The target is a GxxExxY protein from Flaviaesturariibacter flavus, or possibly one domain of it. Its binding site combines an exposed strand edge, the end of a helix and nearby loops.

Target sequence: MDIEKIAADIVDAAITVHRALGPGLLESAYKLAFAREMELRGYKVDLEVPINYHYKGADLGKTYAMDVLINDLVPVEIKAADCFAPIHLAQTLTYLKLYDRRLGFLLNFNVVLMKEGIRRIVNNWHYQNAS

Starting nanobody: QVQLVESGGGLVQAGGSLRLSCGASGTVGTLKSMGWYRQASGKQRELVASISSDGDTKYADSVKGRFTISRDNAKNTVYLQMNSLKPEDTAVYYCKAIFFDGSTIDIYWGQGTQVTVSS

This is the structural model for those sequences.
């Protein structure tokens, strides 16, 4: 599977959803619309995927959940906020490191121009893959 | 519940070899990735090598060509063959395993095994 094709489709799907719905809706509406758009493009989409972190024998529970996971490869976080907060970017990178994935997206639909609401996040360890 | 058990650490002279193993007891879903991280005294934990369920491997630049990660799918066990060891490889080595059952991602760490490389 070409991860750059998935990335391109994620960007295009986000723009398509934003064009169809416009800003000002609840985050859940964008999440569901984005998921449907990606399903129509032939991707497997998992929603609200909990991450259970097991630390020194303790289950830290389901305090974290990924909004969207595309083809078991690309986490996507959905926001409908006035702006990106630094914690949103840090959270997405943390998910990439925890789940051992190289690429993720943060999508904020509460924007005038959707390209301003798209952030690509890269975990630099993927550059080591020679196989 | 899953428990990760590391073994194979120890003291070795520079230029020597060690083989680490990490077995997962119990399962919660499909194994997606296993790997080795290390933490030298006073440093942050860093990825050494990982192997995905699809067989893709990743290596830190500092170990590429010297370390080989492999797995035994039947036993949910990952191995790290460490050759041409250097003093800078001295660290506590941790196993990490990631499972996904179609609903929930579960991430486990081992307790760690010490590797000490003397000159």
């Amino acid at each position: 599977m070409d991860i750059e094709k998935i990335a391109a489709d994620i960007v295009d799907a986000a723009i398509t959803v934003h064009r169809a719905l416009g800003p000002g809706l609840l985050e859940s509406a964008y999440k569901l619309a984005f998921a449907r758009e990606m399903e129509l493009r032939g991707y497997k989409v998992d929603l609200e995927v909990p991450i259970n972190y097991h630390y020194k024998g303790a289950d830290l529970g389901k305090t974290y959940a990924m909004d969207v996971l595309i083809n078991d490869l690309v986490p996507v976080e959905i926001k409908a906020a006035d702006c990106f907060a630094p914690i949103h970017l840090a959270q997405t990178l943390t998910y990439l490191k925890l789940y051992d994935r190289r690429l993720g997206f943060l999508l904020n639909f509460n924007v005038v121009l959707m390209k301003e609401g798209i952030r690509r996040i890269v975990n630099n360890w993927h550059y080591q893959n020679a196989s | 519940q899953v428990q990760l058990v590391e073994s194979g650490g120890g003291l070795v002279q520079a230029g020597g070899s060690l083989r680490l193993s990490c077995g997962a007891s119990g399962t919660v879903g499909t194994l997606k990735s296993m790997g080795w991280y290390r933490q030298a005294s006073g440093k942050q934990r860093e990825l050494v090598a990982s192997i995905s369920s699809d067989g893709d491997t990743k290596y830190a630049d500092s170990v590429k060509g010297r370390f080989t990660i492999s797995r035994d799918n039947a036993k949910n066990t990952v191995y790290l063959q460490m050759n041409s060891l250097k003093p800078e490889d001295t660290a506590v080595y941790y196993c990490k395993a990631i499972f996904f059952d179609g609903s929930t991602i579960d991430i486990y760490w081992g307790q760690g095994t010490q590797v000490t490389v003397s000159s």

The nanobody's CDR3 pairs backbone to backbone with target residues 50 to 54, while its CDR1 and CDR2 meet the target's acidic D72 and D100. Numbering runs sequentially along each chain, without an antibody scheme. All structures and binding effects here are computed, not measured. Each candidate makes substitutions in the nanobody and is compared with the template, the best design so far.

## Tyrosine and glutamate in CDR3

Does binding survive F100Y and D106E intact?

Result: Yes, and it is predicted to improve. Y100 keeps phenylalanine's packing against target D46, V49 and D72, reaches L69, and adds a hydrogen bond to D46, a natural partner for its hydroxyl. E106 still bonds to target H54 but only packs against N52, losing that hydrogen bond. Neither substitution can be credited alone, and both enter the template.

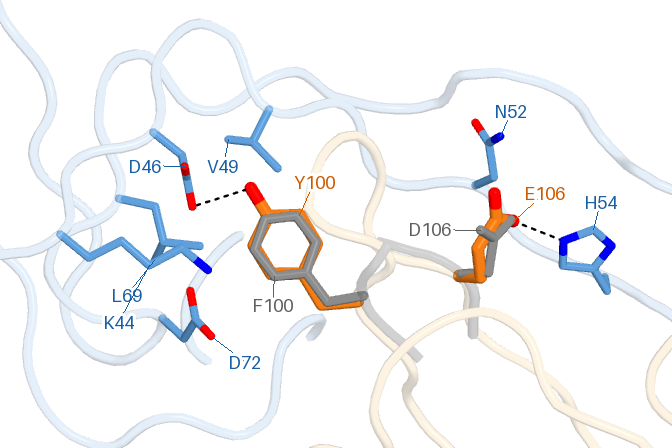
F100Y and D106E near target D46, V49, N52 and H54, with old side chains gray, new ones orange and target residues blue. These views use one predicted model apiece and draw its polar contacts as dashes; the text counts only contacts that most of the models share.

## Replacing two tyrosines

Do Y59M and Y108F compromise binding?

Result: No, the prediction about matches the template, which stays. Position 59 in CDR2 only grazes the target either way. F108 in CDR3 still rests on target H54 without hydrogen bonding to it, suggesting the hydroxyl is dispensable.

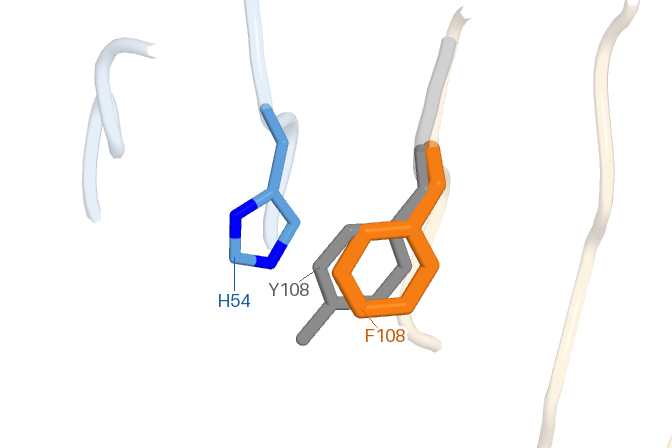
Y108F beside target H54.

## Replacing two lysines

Is binding lower or higher after K32N and K96F?

Result: Much lower in the prediction, with no reliable pose. K32 in CDR1 forms a salt bridge with target D72, and K96 in CDR3 bonds to the backbone of target L98. Asparagine lacks the charge and phenylalanine cannot donate a hydrogen bond, so either could be responsible.

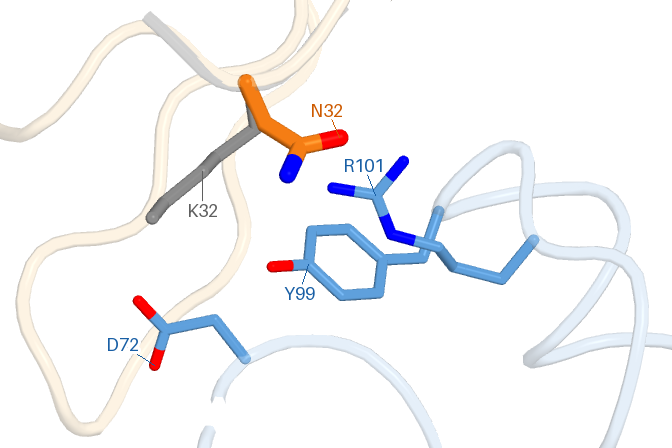
K32N, laid onto the earlier pose, with target D72, Y99 and R101.

## Along the paired strand

What do I107L and Y108R do to binding?

Result: They severely impair predicted binding and leave the pose uncertain. The template's I107 sits against target I51, Y53 and L98 while its backbone pairs with N52 and H54. Leucine branches differently and favors strands less, which may matter, but the ring at 108 disappears too.

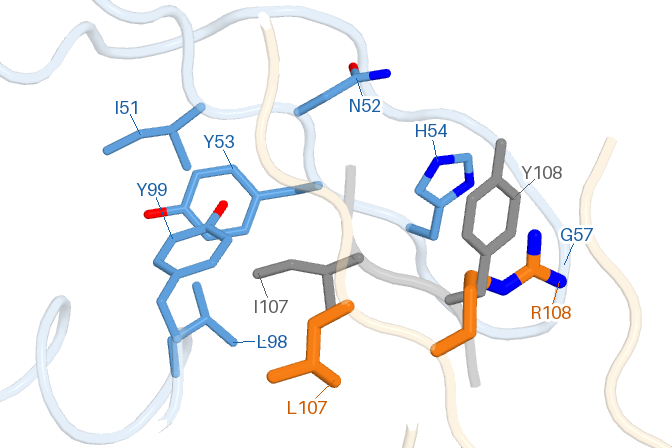
I107L and Y108R among target I51, N52, Y53, H54 and L98.

## Trading acids for hydroxyls

What happens when the nanobody carries D54S and E106T?

Result: Predicted binding deteriorates, and no trustworthy pose emerges. D54 in CDR2 only brushes target L73, whereas E106 packs on target N52 and bonds to H54. Threonine may be too short for that job, though the substitutions are not separated.

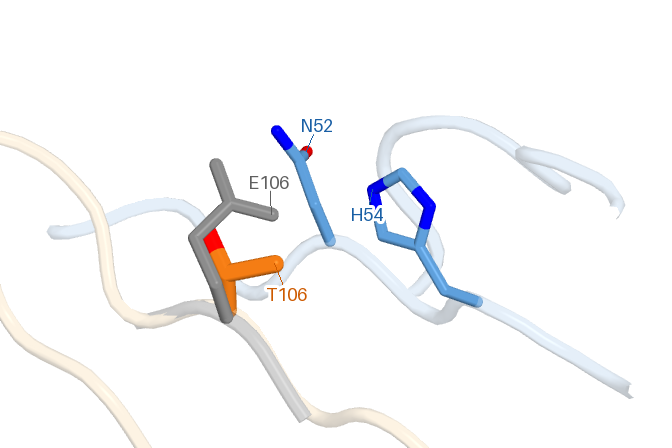
E106T with target N52 and H54.

## Lysine at the CDR3 turn

Does the S103K variant bind more tightly or more loosely than the template?

Result: More tightly, according to the prediction. Serine and lysine both just skim target V49 and P50, and the nanobody's T104 loses its packing on target N52, so the contacts do not explain the gain. K103 joins the template.

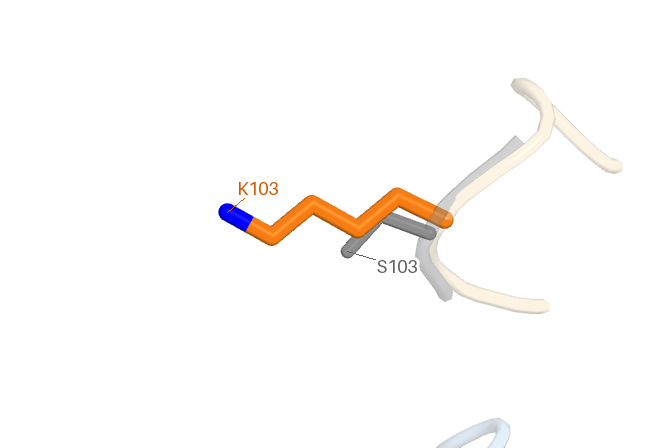
S103K, with no target residue close enough to draw.

## Replacing two isoleucines

Does binding survive I98M and I105Y intact?

Result: No, predicted binding weakens sharply, without a dependable pose. In CDR3, I98 touches target Y99 and D100. I105 nestles among target V49, I51, M66 and Y99 and pairs its backbone with P50 and N52. Tyrosine may overfill that hydrophobic space, although methionine could contribute.

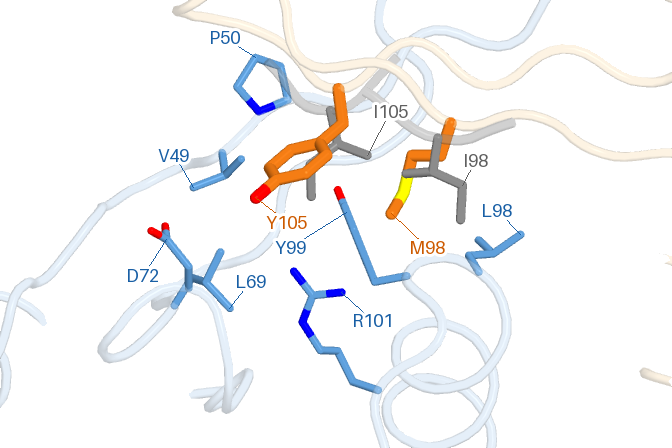
I105Y and I98M near target V49, P50, L98 and Y99.

## Larger residues in CDR3

Do G102Y and Y108R compromise binding?

Result: Yes, heavily in the prediction, and the nanobody cannot be placed with confidence. G102 lies in the turn, scarcely touching target D46, and Y108 leans on target H54. A bulky residue might strain the turn, while arginine gives up the aromatic contact.

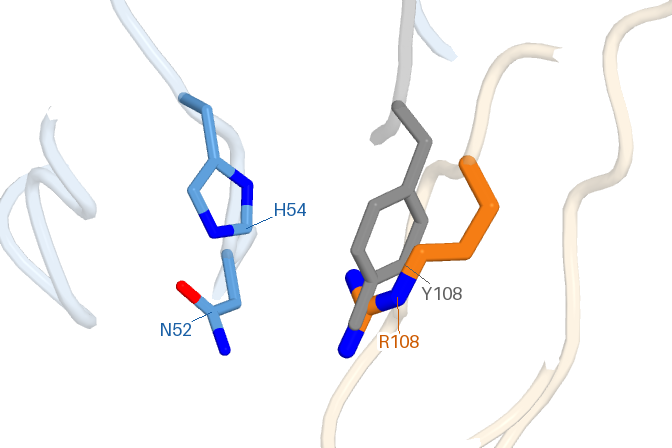
Y108R near target N52 and H54.

## Arginine on its own

Is binding lower or higher after Y108R alone?

Result: Lower, by prediction. R108 packs on target H54 and even hydrogen bonds to it, but elsewhere the nanobody's K32 loses packing on target D72 and Y99, and its D56 loses a salt bridge to target R102. The drop is milder than in either pairing, suggesting that I107L and G102Y add costs of their own.

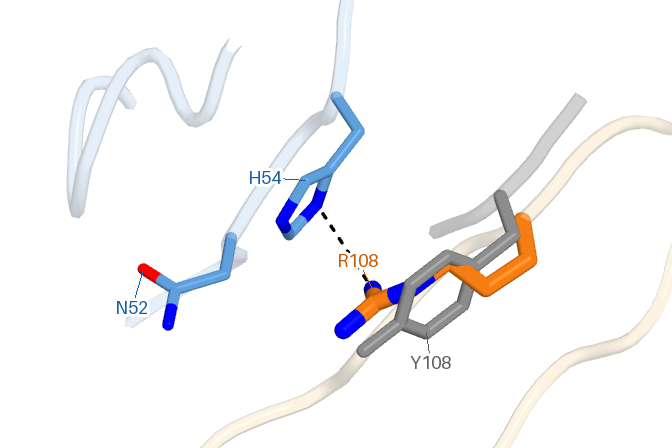
Y108R alone, with target N52 and H54.

## Aromatics at 96 and 105

What do K96Y and I105F do to binding?

Result: They greatly impair predicted binding, and the pose changes. K96 bonds to the backbone of target K97 and L98, whereas Y96 finds no stable partner. F105 leaves the isoleucine's site, packing on target L89, R119 and I121 and pairing with R120 and V122. As with I105Y, a ring may not fit the original site, but neither is tested alone.

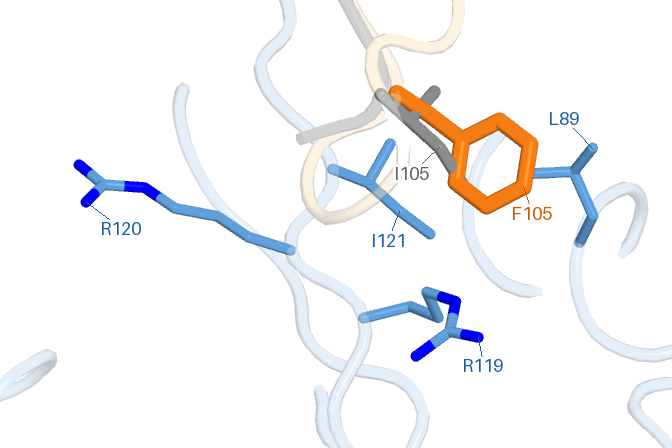
I105F with target L89, R119, R120 and I121, the old binder laid onto the new pose.

## Changes in CDR2 and CDR3

What happens when the nanobody carries D56F and I98V?

Result: Predicted binding improves. F56 in CDR2 trades a salt bridge with target R102 for packing against R102, W125, H126 and Y127, a largely aromatic surface suited to a ring. The smaller V98 keeps target Y99 but releases D100.

Around them, the nanobody's D54 takes over the R102 salt bridge, its G55 pairs with the backbone of target Q128, and its S50 settles on target W125. Both S50 and K58 lose their bonds to target D100. The two substitutions are carried forward.

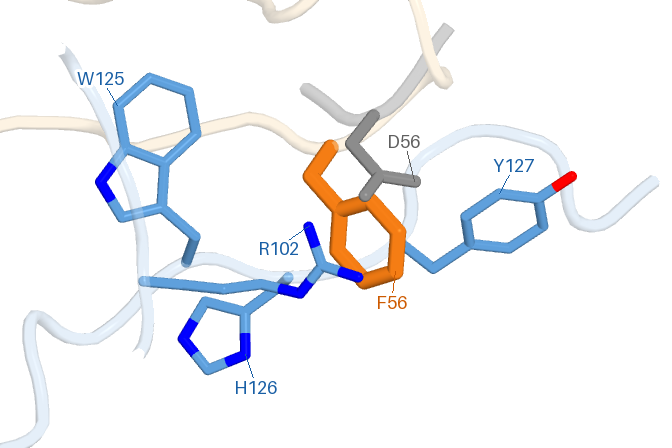
D56F with target R102, W125, H126 and Y127.

## Valine at 56

Does the F56V variant bind more tightly or more loosely?

Result: More loosely, in the prediction. Valine makes no lasting target contact, the pose shifts, and the nanobody's S50 and D54 lose their contacts with target W125 and R102. This isolates the ring's contribution and suggests that hydrophobicity without reach is insufficient.

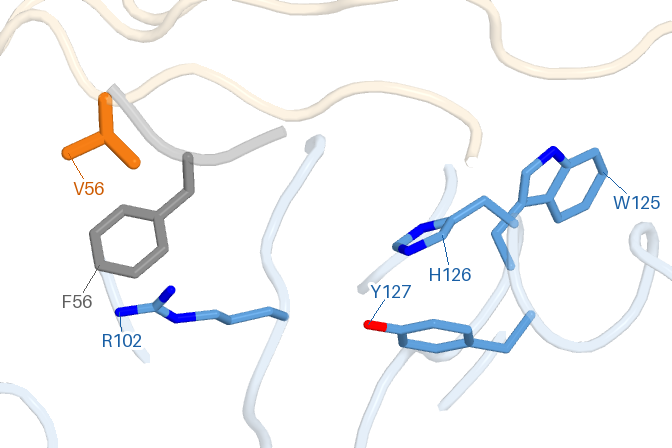
F56V with target R102, W125, H126 and Y127.

## Lysine at 102

Does binding survive G102K intact?

Result: No, it is predicted to weaken. Glycine lies near target D46, but K102 forms no steady contact with that acid or any other target residue. The neighboring K103 packs on D46 instead, and the nanobody's K32 loses packing on target D72. Together with G102Y, this hints that the turn prefers glycine's flexibility.

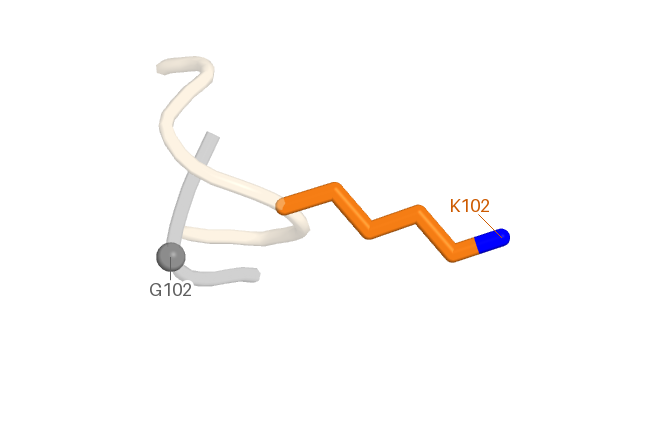
G102K, with no target residue near enough to show.

## Polar residues at 56 and 105

Do F56N and I105R compromise binding?

Result: Yes, drastically in the prediction, with no credible pose. Asparagine removes the ring lying on target W125 and Y127, while arginine would put a charge among target V49, I51 and M66. Both changes plausibly hurt.

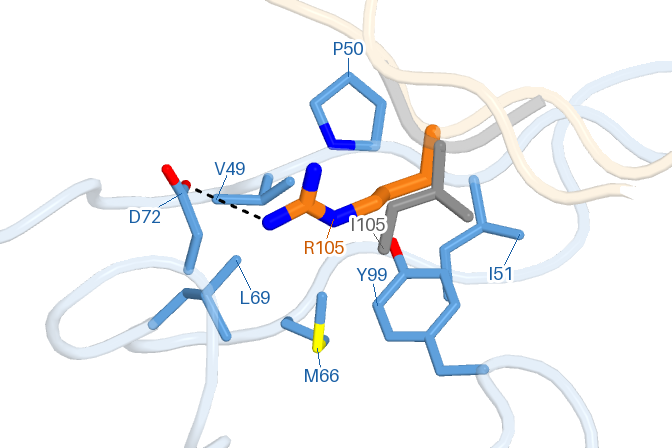
I105R among target V49, I51, M66 and Y99.

## Neighbors in CDR2

Is binding lower or higher after S50K and I51V?

Result: Predicted binding is lower. K50 keeps serine's contact with target W125 and adds a salt bridge to target D100, while the nanobody's position 51 remains peripheral. The contacts do not account for the loss, and a new salt bridge evidently guarantees no gain.

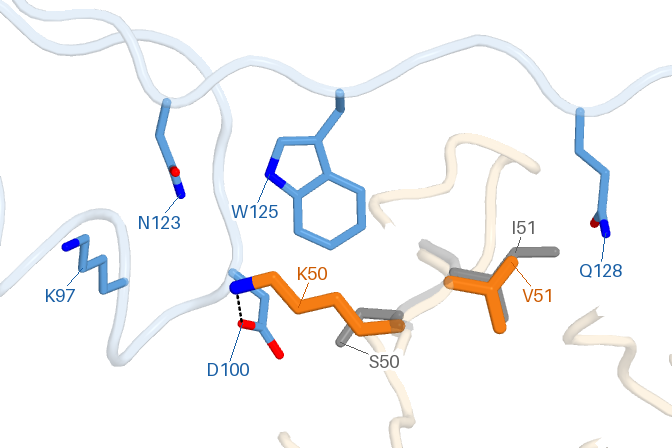
S50K and I51V near target K97, D100, W125 and Q128.

## Aspartate and alanine in CDR2

What do G55D and F56A do to binding?

Result: They impair predicted binding. D55 loses glycine's backbone pairing with target Q128, and A56 retains only target W125 from the ring's partners. The framework's I69 also lets go of Q128. This fits the F56V result, though aspartate may share the blame.

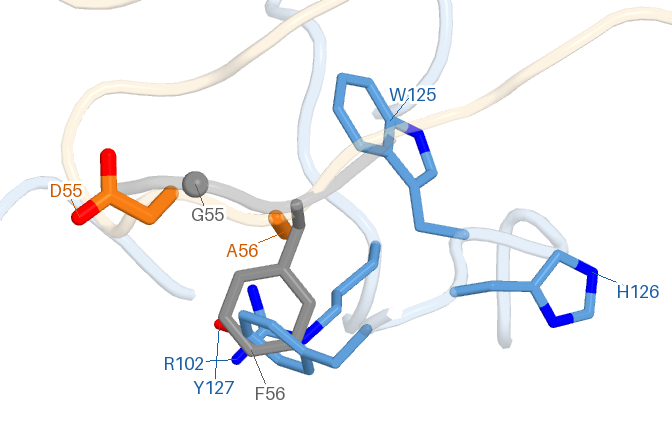
F56A and G55D with target R102, W125, H126 and Y127.

## Lysine at 50, valine at 107

What happens when the nanobody carries S50K and I107V?

Result: Predicted binding deteriorates steeply. K50 again bridges to target D100. V107 preserves the backbone pairing and touches target Y53, but no longer reaches target I51 or L98. Since the other S50K candidate loses less, this missing packing probably matters.

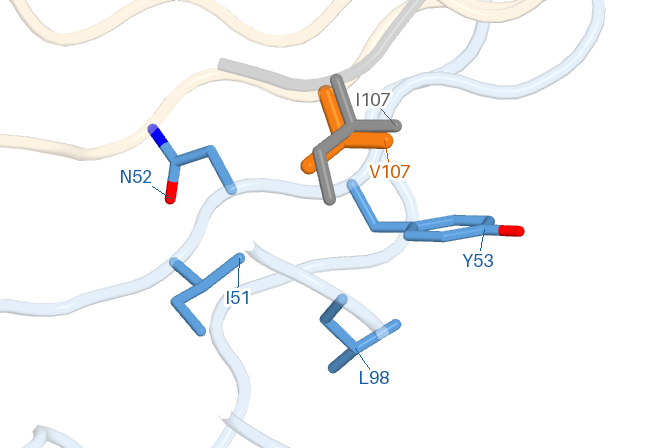
I107V with target I51, N52, Y53 and L98.

## What this target wants

The best design carries D56F, I98V, F100Y, S103K and D106E. Its predicted binding is far better than the starting nanobody's, with moderate confidence in the interface.

Final sequence: QVQLVESGGGLVQAGGSLRLSCGASGTVGTLKSMGWYRQASGKQRELVASISSDGFTKYADSVKGRFTISRDNAKNTVYLQMNSLKPEDTAVYYCKAVFYDGKTIEIYWGQGTQVTVSS

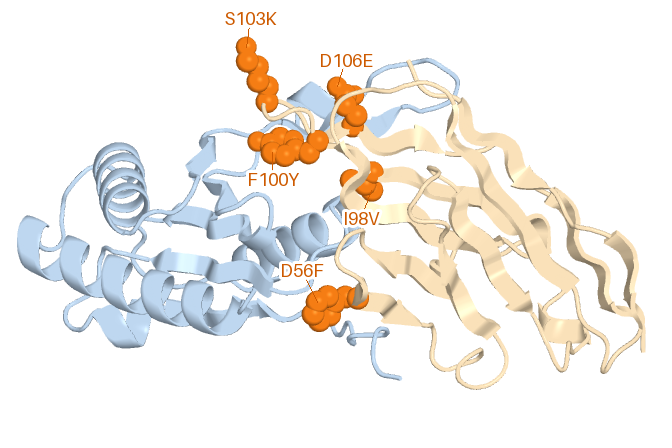
The final complex, with the target pale blue, the nanobody pale orange and side chains that differ from the start as orange spheres.

The predictions favor a CDR3 paired with the target's strand edge, with isoleucines at nanobody positions 105 and 107 filling the hydrophobic surface around target I51. They also favor aromatic rings on the nanobody: F56 against target R102, W125 and Y127, Y100 beside target D46, and tyrosine or phenylalanine at 108 against target H54.

The preferred nanobody keeps K32 facing target D72, K96 at the helix end and E106 beside target H54, although these are changed only in pairs. It has glycine at 102 and lysine at 103, for reasons the contacts leave unclear.

The clearest things to avoid in the nanobody are a small side chain at 56, lysine at 102 and arginine at 108. Paired substitutions also argue against rings or charge at 105, reshaping 107, and lysine at 50.